Substitutions in a minibinder against Aerococcus rhodanese

The target is rhodanese from Aerococcus, possibly a single domain of the protein.

Target sequence: MNQVTIEEFYDIVKADGSVNILDVRPRELYEEGHVPGAVHFPLSEIEDHLDDLDKDQVYYVICHDGKGSKKGTEILDKNGFNAINVEKGVPDYPGELEK

Starting binder sequence: NNDSPESARERGIELFEKLIKAIEDYGQDKLTKEFKKKFKKEFKKLLKKNVGLTYKGYIIGLMEIVKKLYKENPDYDSELVSSLLHILEKKLNN

Computed backbone of the complex, before any changes:
């Protein structure tokens, strides 16, 4: 499994504002605040929406504390997508969040 | 807020429904479904036994239910539990 720390992720987002980010948290948490540009992709719905993703793109997967994103990354990996797990979660993100 | 008992009850039910949606967003595995079923059962008991709770009373009651269920079965997903508590703590502090 490919993964990055939350601090490495922050540096990546700062350097390239066009990275693909999937937020797998429940909608209530996503709407409260998420990493700028993150797309809401609830963990329970990933397999139903694989057609929305591009196998030639890299997707960073983030959640609340790291368990959900690890599960989400595993699902994407099994289905042939290029996914990178973000360790820890949105509460530990050092940058500003968007609503 | 110090709503009427009827308004506080309606807000408590609305908050419960948001937590159900959060559980459903999180997962459909056996343990998450079991958690959801027990969570619904405990909330029905809260509604039946309590007349005149404030909205904060419902928030606290929901937090106690989440903590009770996790204590009874620590195999439930800790991120699900922390996510629900986060939602409730935010509501309590507003």
């Amino acid at each position: 499994m490919n993964q990055v720390t939350i601090e490495e992720f922050y540096d990546i987002v700062k350097a390239d504002g066009s990275v693909n980010i999937l937020d797998v948290r429940p909608r209530e948490l996503y709407e409260e605040g998420h990493v700028p540009g993150a797309v809401h992709f609830p963990l329970s719905e990933i397999e139903d929406h694989l057609d929305d993703l591009d196998k030639d793109q890299v997707y960073y997967v983030i959640c609340h504390d790291g368990k959900g994103s690890k599960k989400g990354t595993e699902i994407l990996d099994k289905n042939g997508f290029n996914a990178i797990n973000v360790e820890k979660g949105v509460p530990d993100y050092p940058g500003e969040l968007e609503k | 807020n110090n709503d009427s008992p009827e308004s506080a009850r309606e807000r408590g039910i609305e908050l419960f429904e948001k937590l159900i949606k959060a559980i459903e967003d999180y997962g459909q595995d056996k343990l998450t479904k079991e958690f959801k079923k027990k969570f619904k059962k405990e909330f029905k008991k809260l509604l039946k036994k309590n007349v005149g709770l404030t909205y904060k009373g419902y928030i606290i009651g929901l937090m106690e239910i989440v903590k009770k269920l996790y204590k009874e079965n620590p195999d439930y997903d800790s991120e699900l539990v922390s996510s629900l508590l986060h939602i409730l703590e935010k509501k309590l502090n507003n």

Every structure and binding outcome described here is a computational prediction, not a measurement.

The first variant combines E24L and K90E. In the starting binder, E24 on helix 1 hydrogen-bonds through its backbone to target S44, and K90 on helix 4 lies against target E32. Predicted affinity is lower, so the starting design remains the running best. L24 keeps the backbone bond, while E90 puts a negative charge beside target E32, and binder Y26 shifts from target L43 to P26. Charge repulsion is a plausible cause, although the two substitutions are not tested separately.

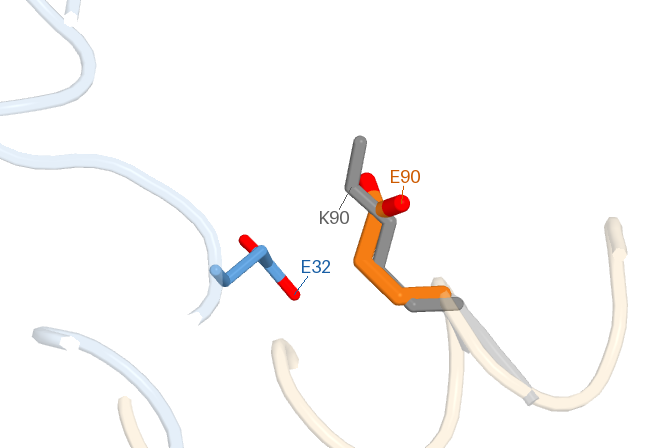
K90E beside target E32, with the old side chain in gray, the new one in orange and target residues in blue. Each close-up shows one of several predicted models, with close polar atoms joined by dashes; the text follows the consensus of the predictions, so the two can differ.

S83D changes a helix 4 serine that only grazes target L29 and H64. This is expected to hurt binding severely and is not kept. The variant has no reliable modelled pose. A carboxylate next to a leucine probably pays for shedding water without gaining a good partner.

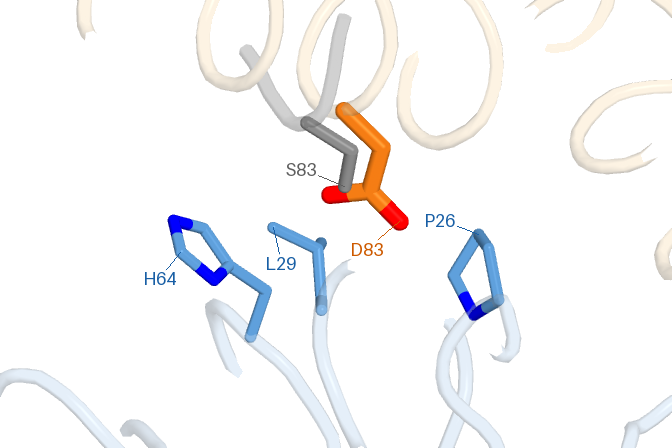
S83D with target P26, L29 and H64.

D25H replaces a well-connected residue on helix 1. Binder D25 rests on target P26 and P42, hydrogen-bonds to the backbone of R27 and uses its own backbone to bond with S44, all close to the like-charged E45. Predicted affinity is far lower, and the substitution is discarded. The binder cannot be placed with confidence, perhaps because a histidine ring cannot reproduce the carboxylate's bond to the target backbone.

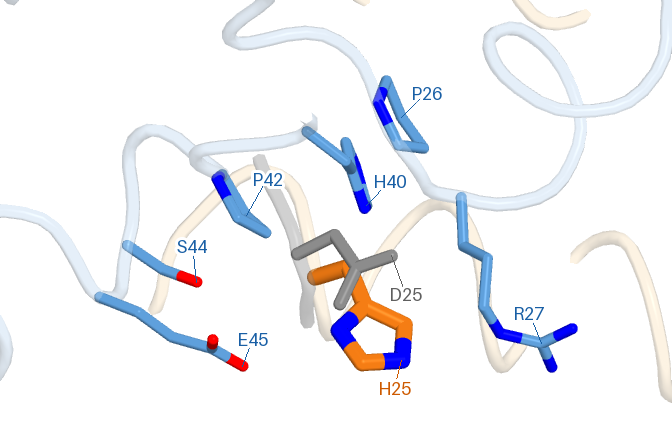
D25H with target P26, R27, P42, S44 and E45.

The next variant pairs D25E, at that same position between target P26 and P42, with K90Y, at the lysine touching target E32. Predicted affinity is higher, and this becomes the running best. E25 retains the aspartate's contacts, Y90 lies against target E32, and binder K18 gains contact and a salt bridge with target E28. The longer acid may fit more comfortably, or the aromatic ring may cover more surface, but neither substitution can be credited alone.

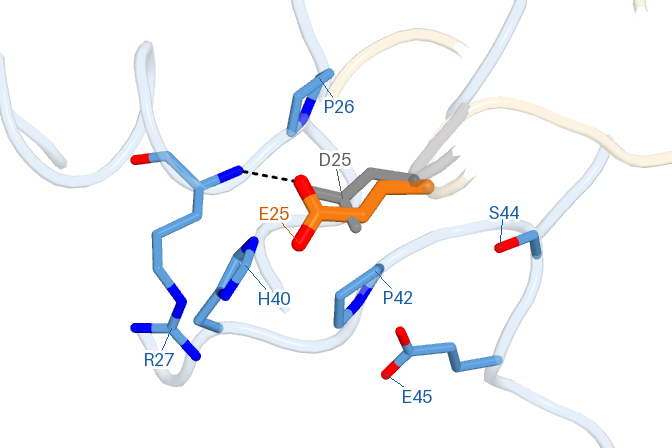
D25E with target P26, R27, P42, S44 and E45.

E25M and G27L are made together. Binder E25 holds the hydrogen bond to the target R27 backbone, while binder G27, in a loop, just brushes target S44. The pair is expected to hurt greatly and is dropped. No dependable pose emerges. Methionine lacks the carboxylate, and leucine may restrict a loop that relies on glycine's flexibility; either could be responsible.

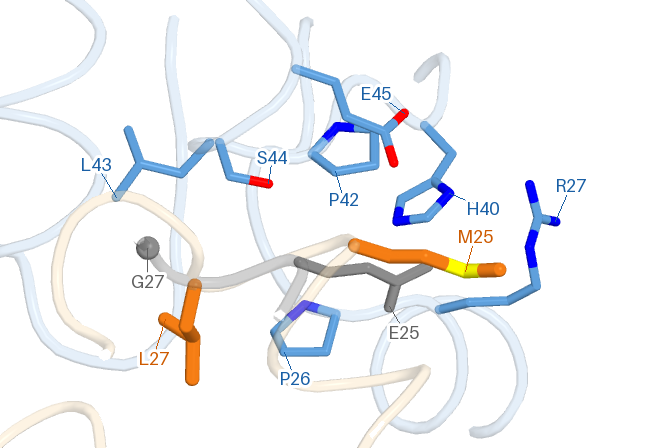
E25M and G27L, laid onto the earlier design's pose, with target P26, R27, P42, L43, S44 and E45.

A22L and Q28H alter a binder alanine that sits against target P26 and a binder loop glutamine that has only slight contact with target S44. Predicted affinity falls far below that of the running best, which is unchanged. The bound arrangement is uncertain. Leucine may be too large for the space beside the proline, though the histidine's share is unknown.

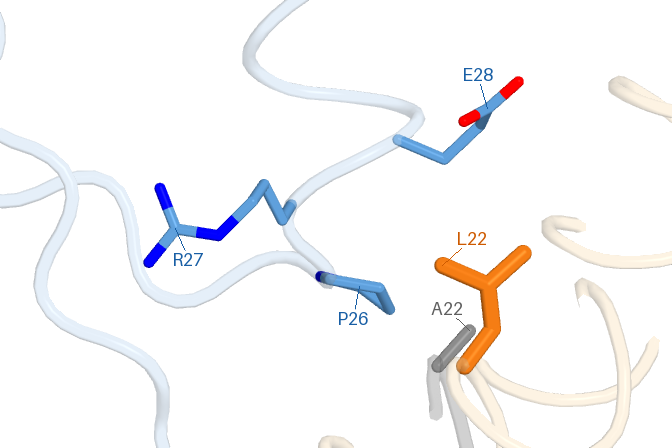
A22L with target P26, R27 and E28.

S83M changes the serine at the edge of target L29 and H64. It is expected to help binding and joins D25E and K90Y in the running best. M83 packs against target R25, P26, L29 and H64, while binder K18 loses its packing on target E28 and binder E79 loses a hydrogen bond to the target K67 backbone. The long, nonpolar side chain appears to fill a space that serine leaves open and that is unsuited to aspartate.

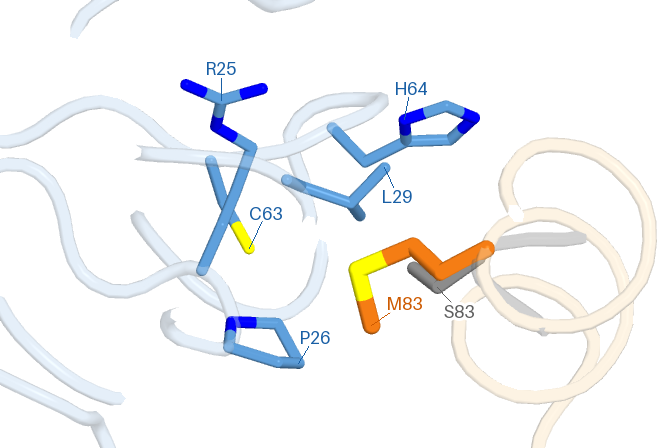
S83M with target R25, P26, L29, C63 and H64.

E25L and Y26H change neighbours on helix 1. Binder E25 bonds to the target R27 backbone and now pairs backbone to backbone with both L43 and S44, while binder Y26 leans on target L43. Predicted affinity is much lower, and neither substitution is retained. The model finds no convincing pose. Leucine cannot make the side-chain hydrogen bond and histidine offers less nonpolar surface than tyrosine, so both may contribute.

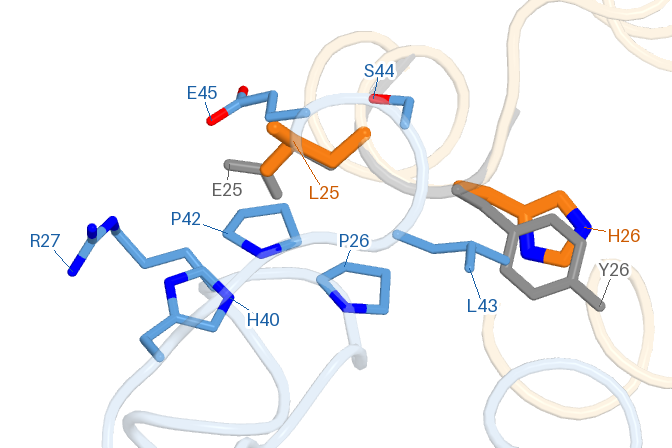
E25L and Y26H, laid onto the earlier design's pose, with target P26, R27, P42, L43, S44 and E45.

G52A affects a binder loop residue with no persistent target contact. Predicted affinity is essentially unchanged, and the running best keeps glycine. A52 also stays clear of the target, so the added methyl group seems to matter little.

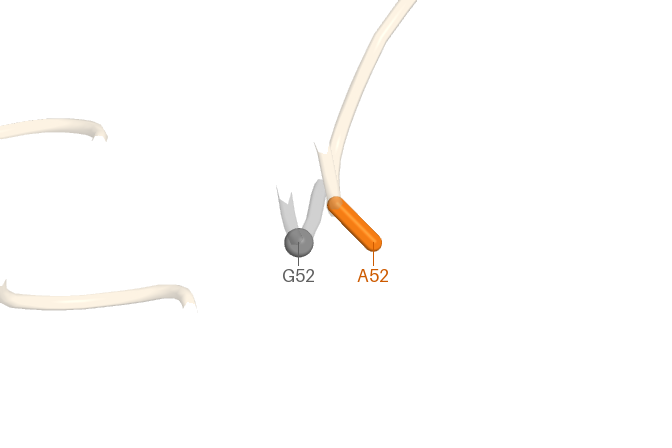
G52A, with no target residue near enough to be drawn.

E25M on its own replaces the glutamate that rests on target P26 and P42 and bonds to the R27 backbone. The substitution is expected to hurt severely and is rejected. Again there is no trustworthy pose, so the methionine is enough to cause this without G27L. Because it has roughly the reach of glutamate, the result suggests that the carboxylate matters more than length alone.

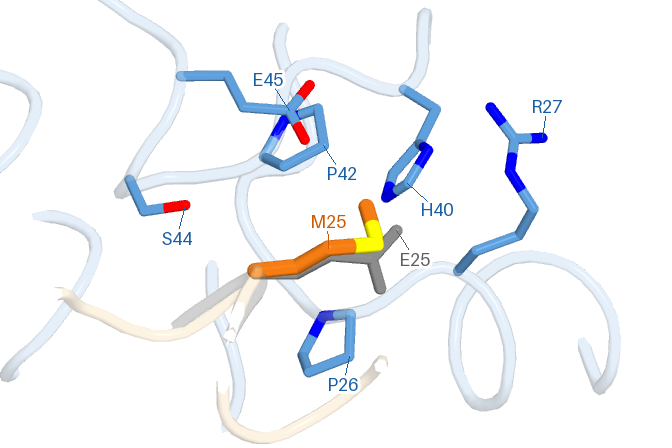
E25M, laid onto the earlier design's pose, with target P26, R27, P42, S44 and E45.

I87L exchanges a helix 4 isoleucine, which contacts target E28 and L29, for its isomer. Predicted affinity stays about the same, and I87 is retained. L87 touches target E28 but no longer L29. Binder K18 regains packing on target E28, and binder K91 loses its salt bridge to that residue. These changes may roughly cancel, with either branched nonpolar side chain serving.

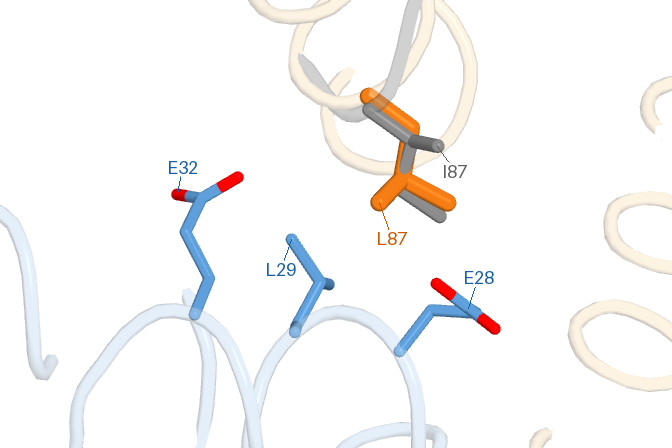
I87L with target E28, L29 and E32.

E25R reverses the charge of the binder residue that bonds to the target R27 backbone near E45. Predicted affinity is far lower, so glutamate stays. The complex has no well-defined pose. Although arginine could in principle pair with target E45, it cannot accept a hydrogen bond from a backbone NH, which seems to be the more important role here.

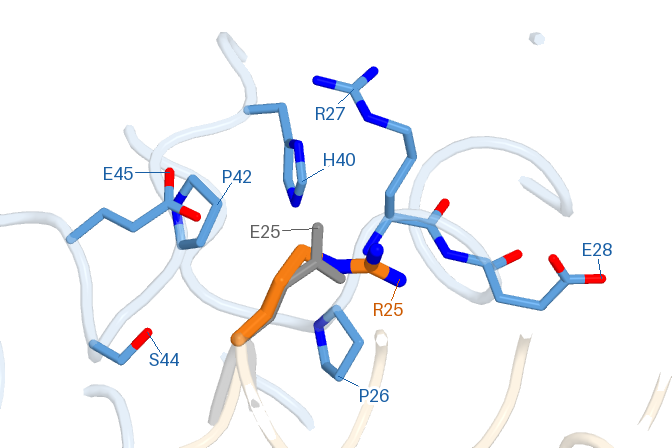
E25R, laid onto the earlier design's pose, with target P26, R27, P42, S44 and E45.

K18P and E24P both fall in helix 1, where binder K18 now has only marginal contact with target E28 and binder E24 makes a backbone bond to target S44. Together they are expected to hurt greatly and are not carried forward. P18 packs on target E28, P24 keeps the bond to S44, and binder S82 gains a hydrogen bond to target H64. However, binder E25 loses contact with target P42, and binder E79 loses its bond to the target G66 backbone. Proline lacks the NH needed for helical hydrogen bonding, so one or both substitutions may distort the helix.

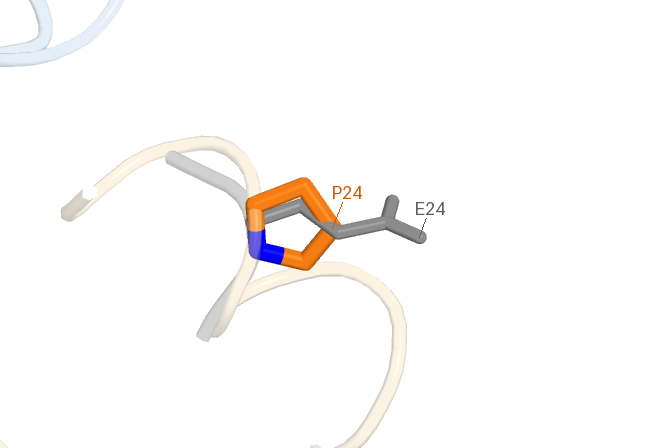
E24P, with no target residue near enough to be drawn.

M83Q replaces the methionine nestled among target R25, P26, L29 and H64. Predicted affinity drops sharply, and methionine is kept. Q83 still reaches target P26, L29 and H64 but misses R25. Binder E79 gives up its bonds to the backbone of target D65 and G66 and gains one to K67. Glutamine is similar in size to methionine, so the likely problem is a polar amide in a site that favors nonpolar packing.

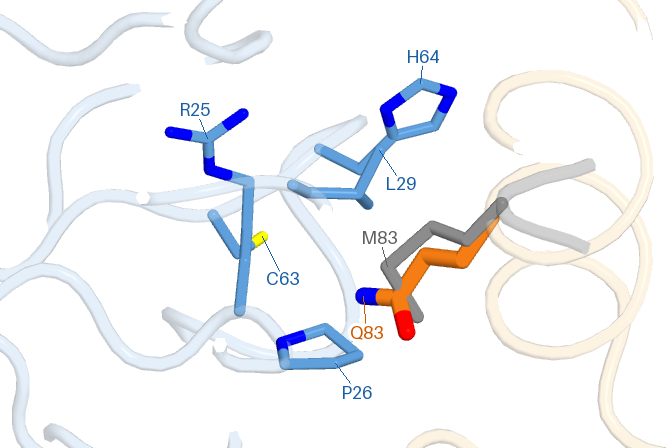
M83Q with target R25, P26, L29, C63 and H64.

E6Y and M83S combine a change at a helix 1 residue that has no steady target contact with a return to serine at the site packed against target R25, P26, L29 and H64. Predicted affinity is lower, and the running best stands. Y6 makes no lasting contact, and S83 only skims target L29 and H64. Binder K18 regains packing on target E28, and binder E79 trades a backbone partner, target G66, for K67. Lost methionine packing is the likelier cause, consistent with the earlier S83M result.

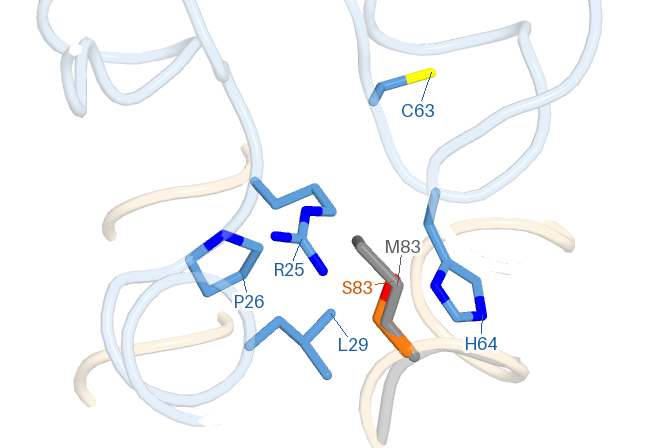
M83S with target R25, P26, L29, C63 and H64.

I87K puts a positive charge in place of the isoleucine lying on target E28 and L29. It is expected to hurt binding badly and is set aside. No confident placement is obtained. Despite the nearby acidic residues, this position appears to need nonpolar bulk, which isoleucine and leucine both supply.

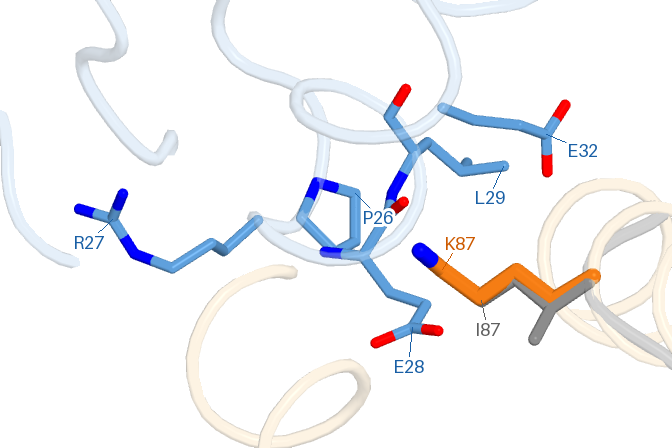
I87K, laid onto the earlier design's pose, with target E28, L29 and E32.

L53K changes a binder loop leucine that makes no consistent contact with the target. Predicted affinity is higher, and the substitution enters the running best. K53 makes no steady contact either, so the contacts do not explain the gain. An indirect effect on the binder's fold or overall charge is possible.

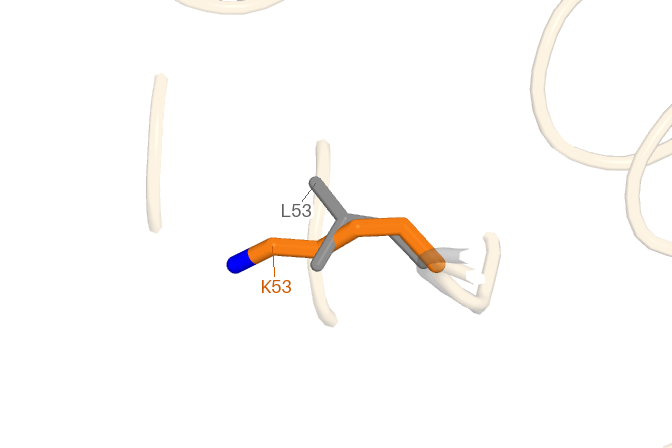
L53K, with no target residue near enough to be drawn.

E25D and K91F shorten the acid that rests on target P26 and P42 and replace the helix 4 lysine that forms a salt bridge with target E28. The combination is expected to hurt substantially and is not adopted. D25 keeps its bonds to target R27 and S44 but loses the packing on P42 and the backbone bond with L43, while F91 scarcely reaches target E28. Both the shorter reach and the missing salt bridge may count, and their effects cannot be separated.

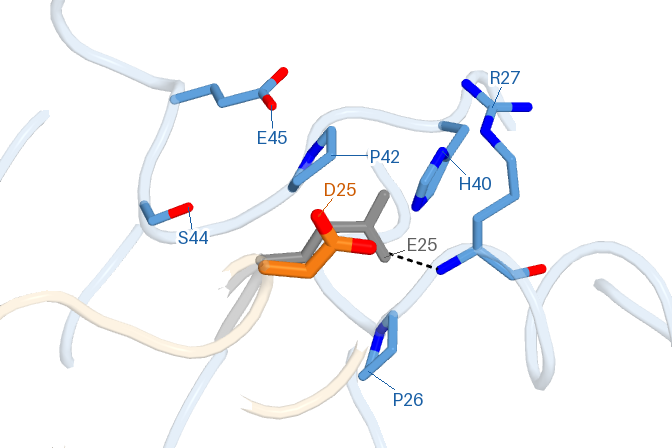
E25D with target P26, R27, P42, S44 and E45.

The best design overall carries D25E, L53K, S83M and K90Y. Its predicted affinity is far higher than that of the starting design, and its interface is modelled with confidence.

Final binder sequence: NNDSPESARERGIELFEKLIKAIEEYGQDKLTKEFKKKFKKEFKKLLKKNVGKTYKGYIIGLMEIVKKLYKENPDYDSELVSMLLHILEYKLNN

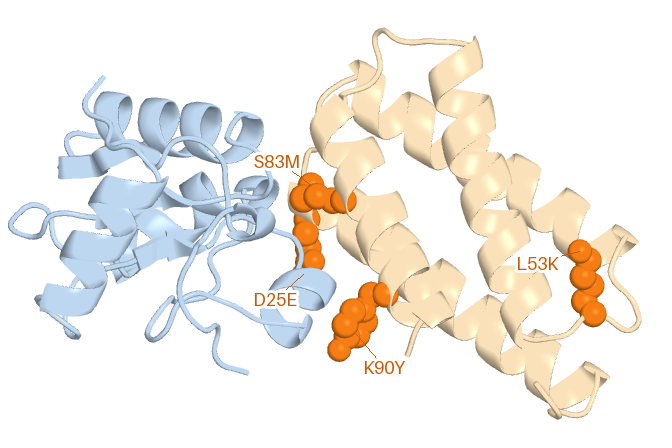
The final complex, with the target in pale blue, the binder in pale orange and the side chains that differ from the start as orange spheres.

The predictions favor a binder that meets this target with helices 1 and 4. On helix 1, position 25 needs a carboxylate, possibly best supplied by glutamate, to bond with the target R27 backbone while resting on P26 and P42. Every variant with a non-acidic residue there loses a reliable pose. Around it, binder A22 lies on target P26, E24 bonds through its backbone to target S44, and Y26 covers target L43.

On helix 4, the predictions favor a long nonpolar side chain such as methionine at position 83, against target R25, P26, L29 and H64, and isoleucine or leucine at position 87. Tyrosine at 90, beside target E32, and lysine at 91, paired with target E28, belong to the best design, although neither is tested in isolation. Lysine at 53 is favored for reasons the contacts do not reveal. Other modelled contacts are never varied, so their importance is inferred only from the structure. Binder E79 bonds to the backbone of target H64, D65, G66 and G68, binder D77 pairs with target K71, binder S78 bonds to target K67, and binder H86 packs on target L29 and H64 while bonding to E32.

The predictions argue against removing the acid at binder position 25, placing aspartate or glutamine at 83, or placing lysine at 87. On the weaker evidence of paired substitutions, they also disfavor prolines in helix 1, a bulky residue at 22 and a negative charge facing target E32.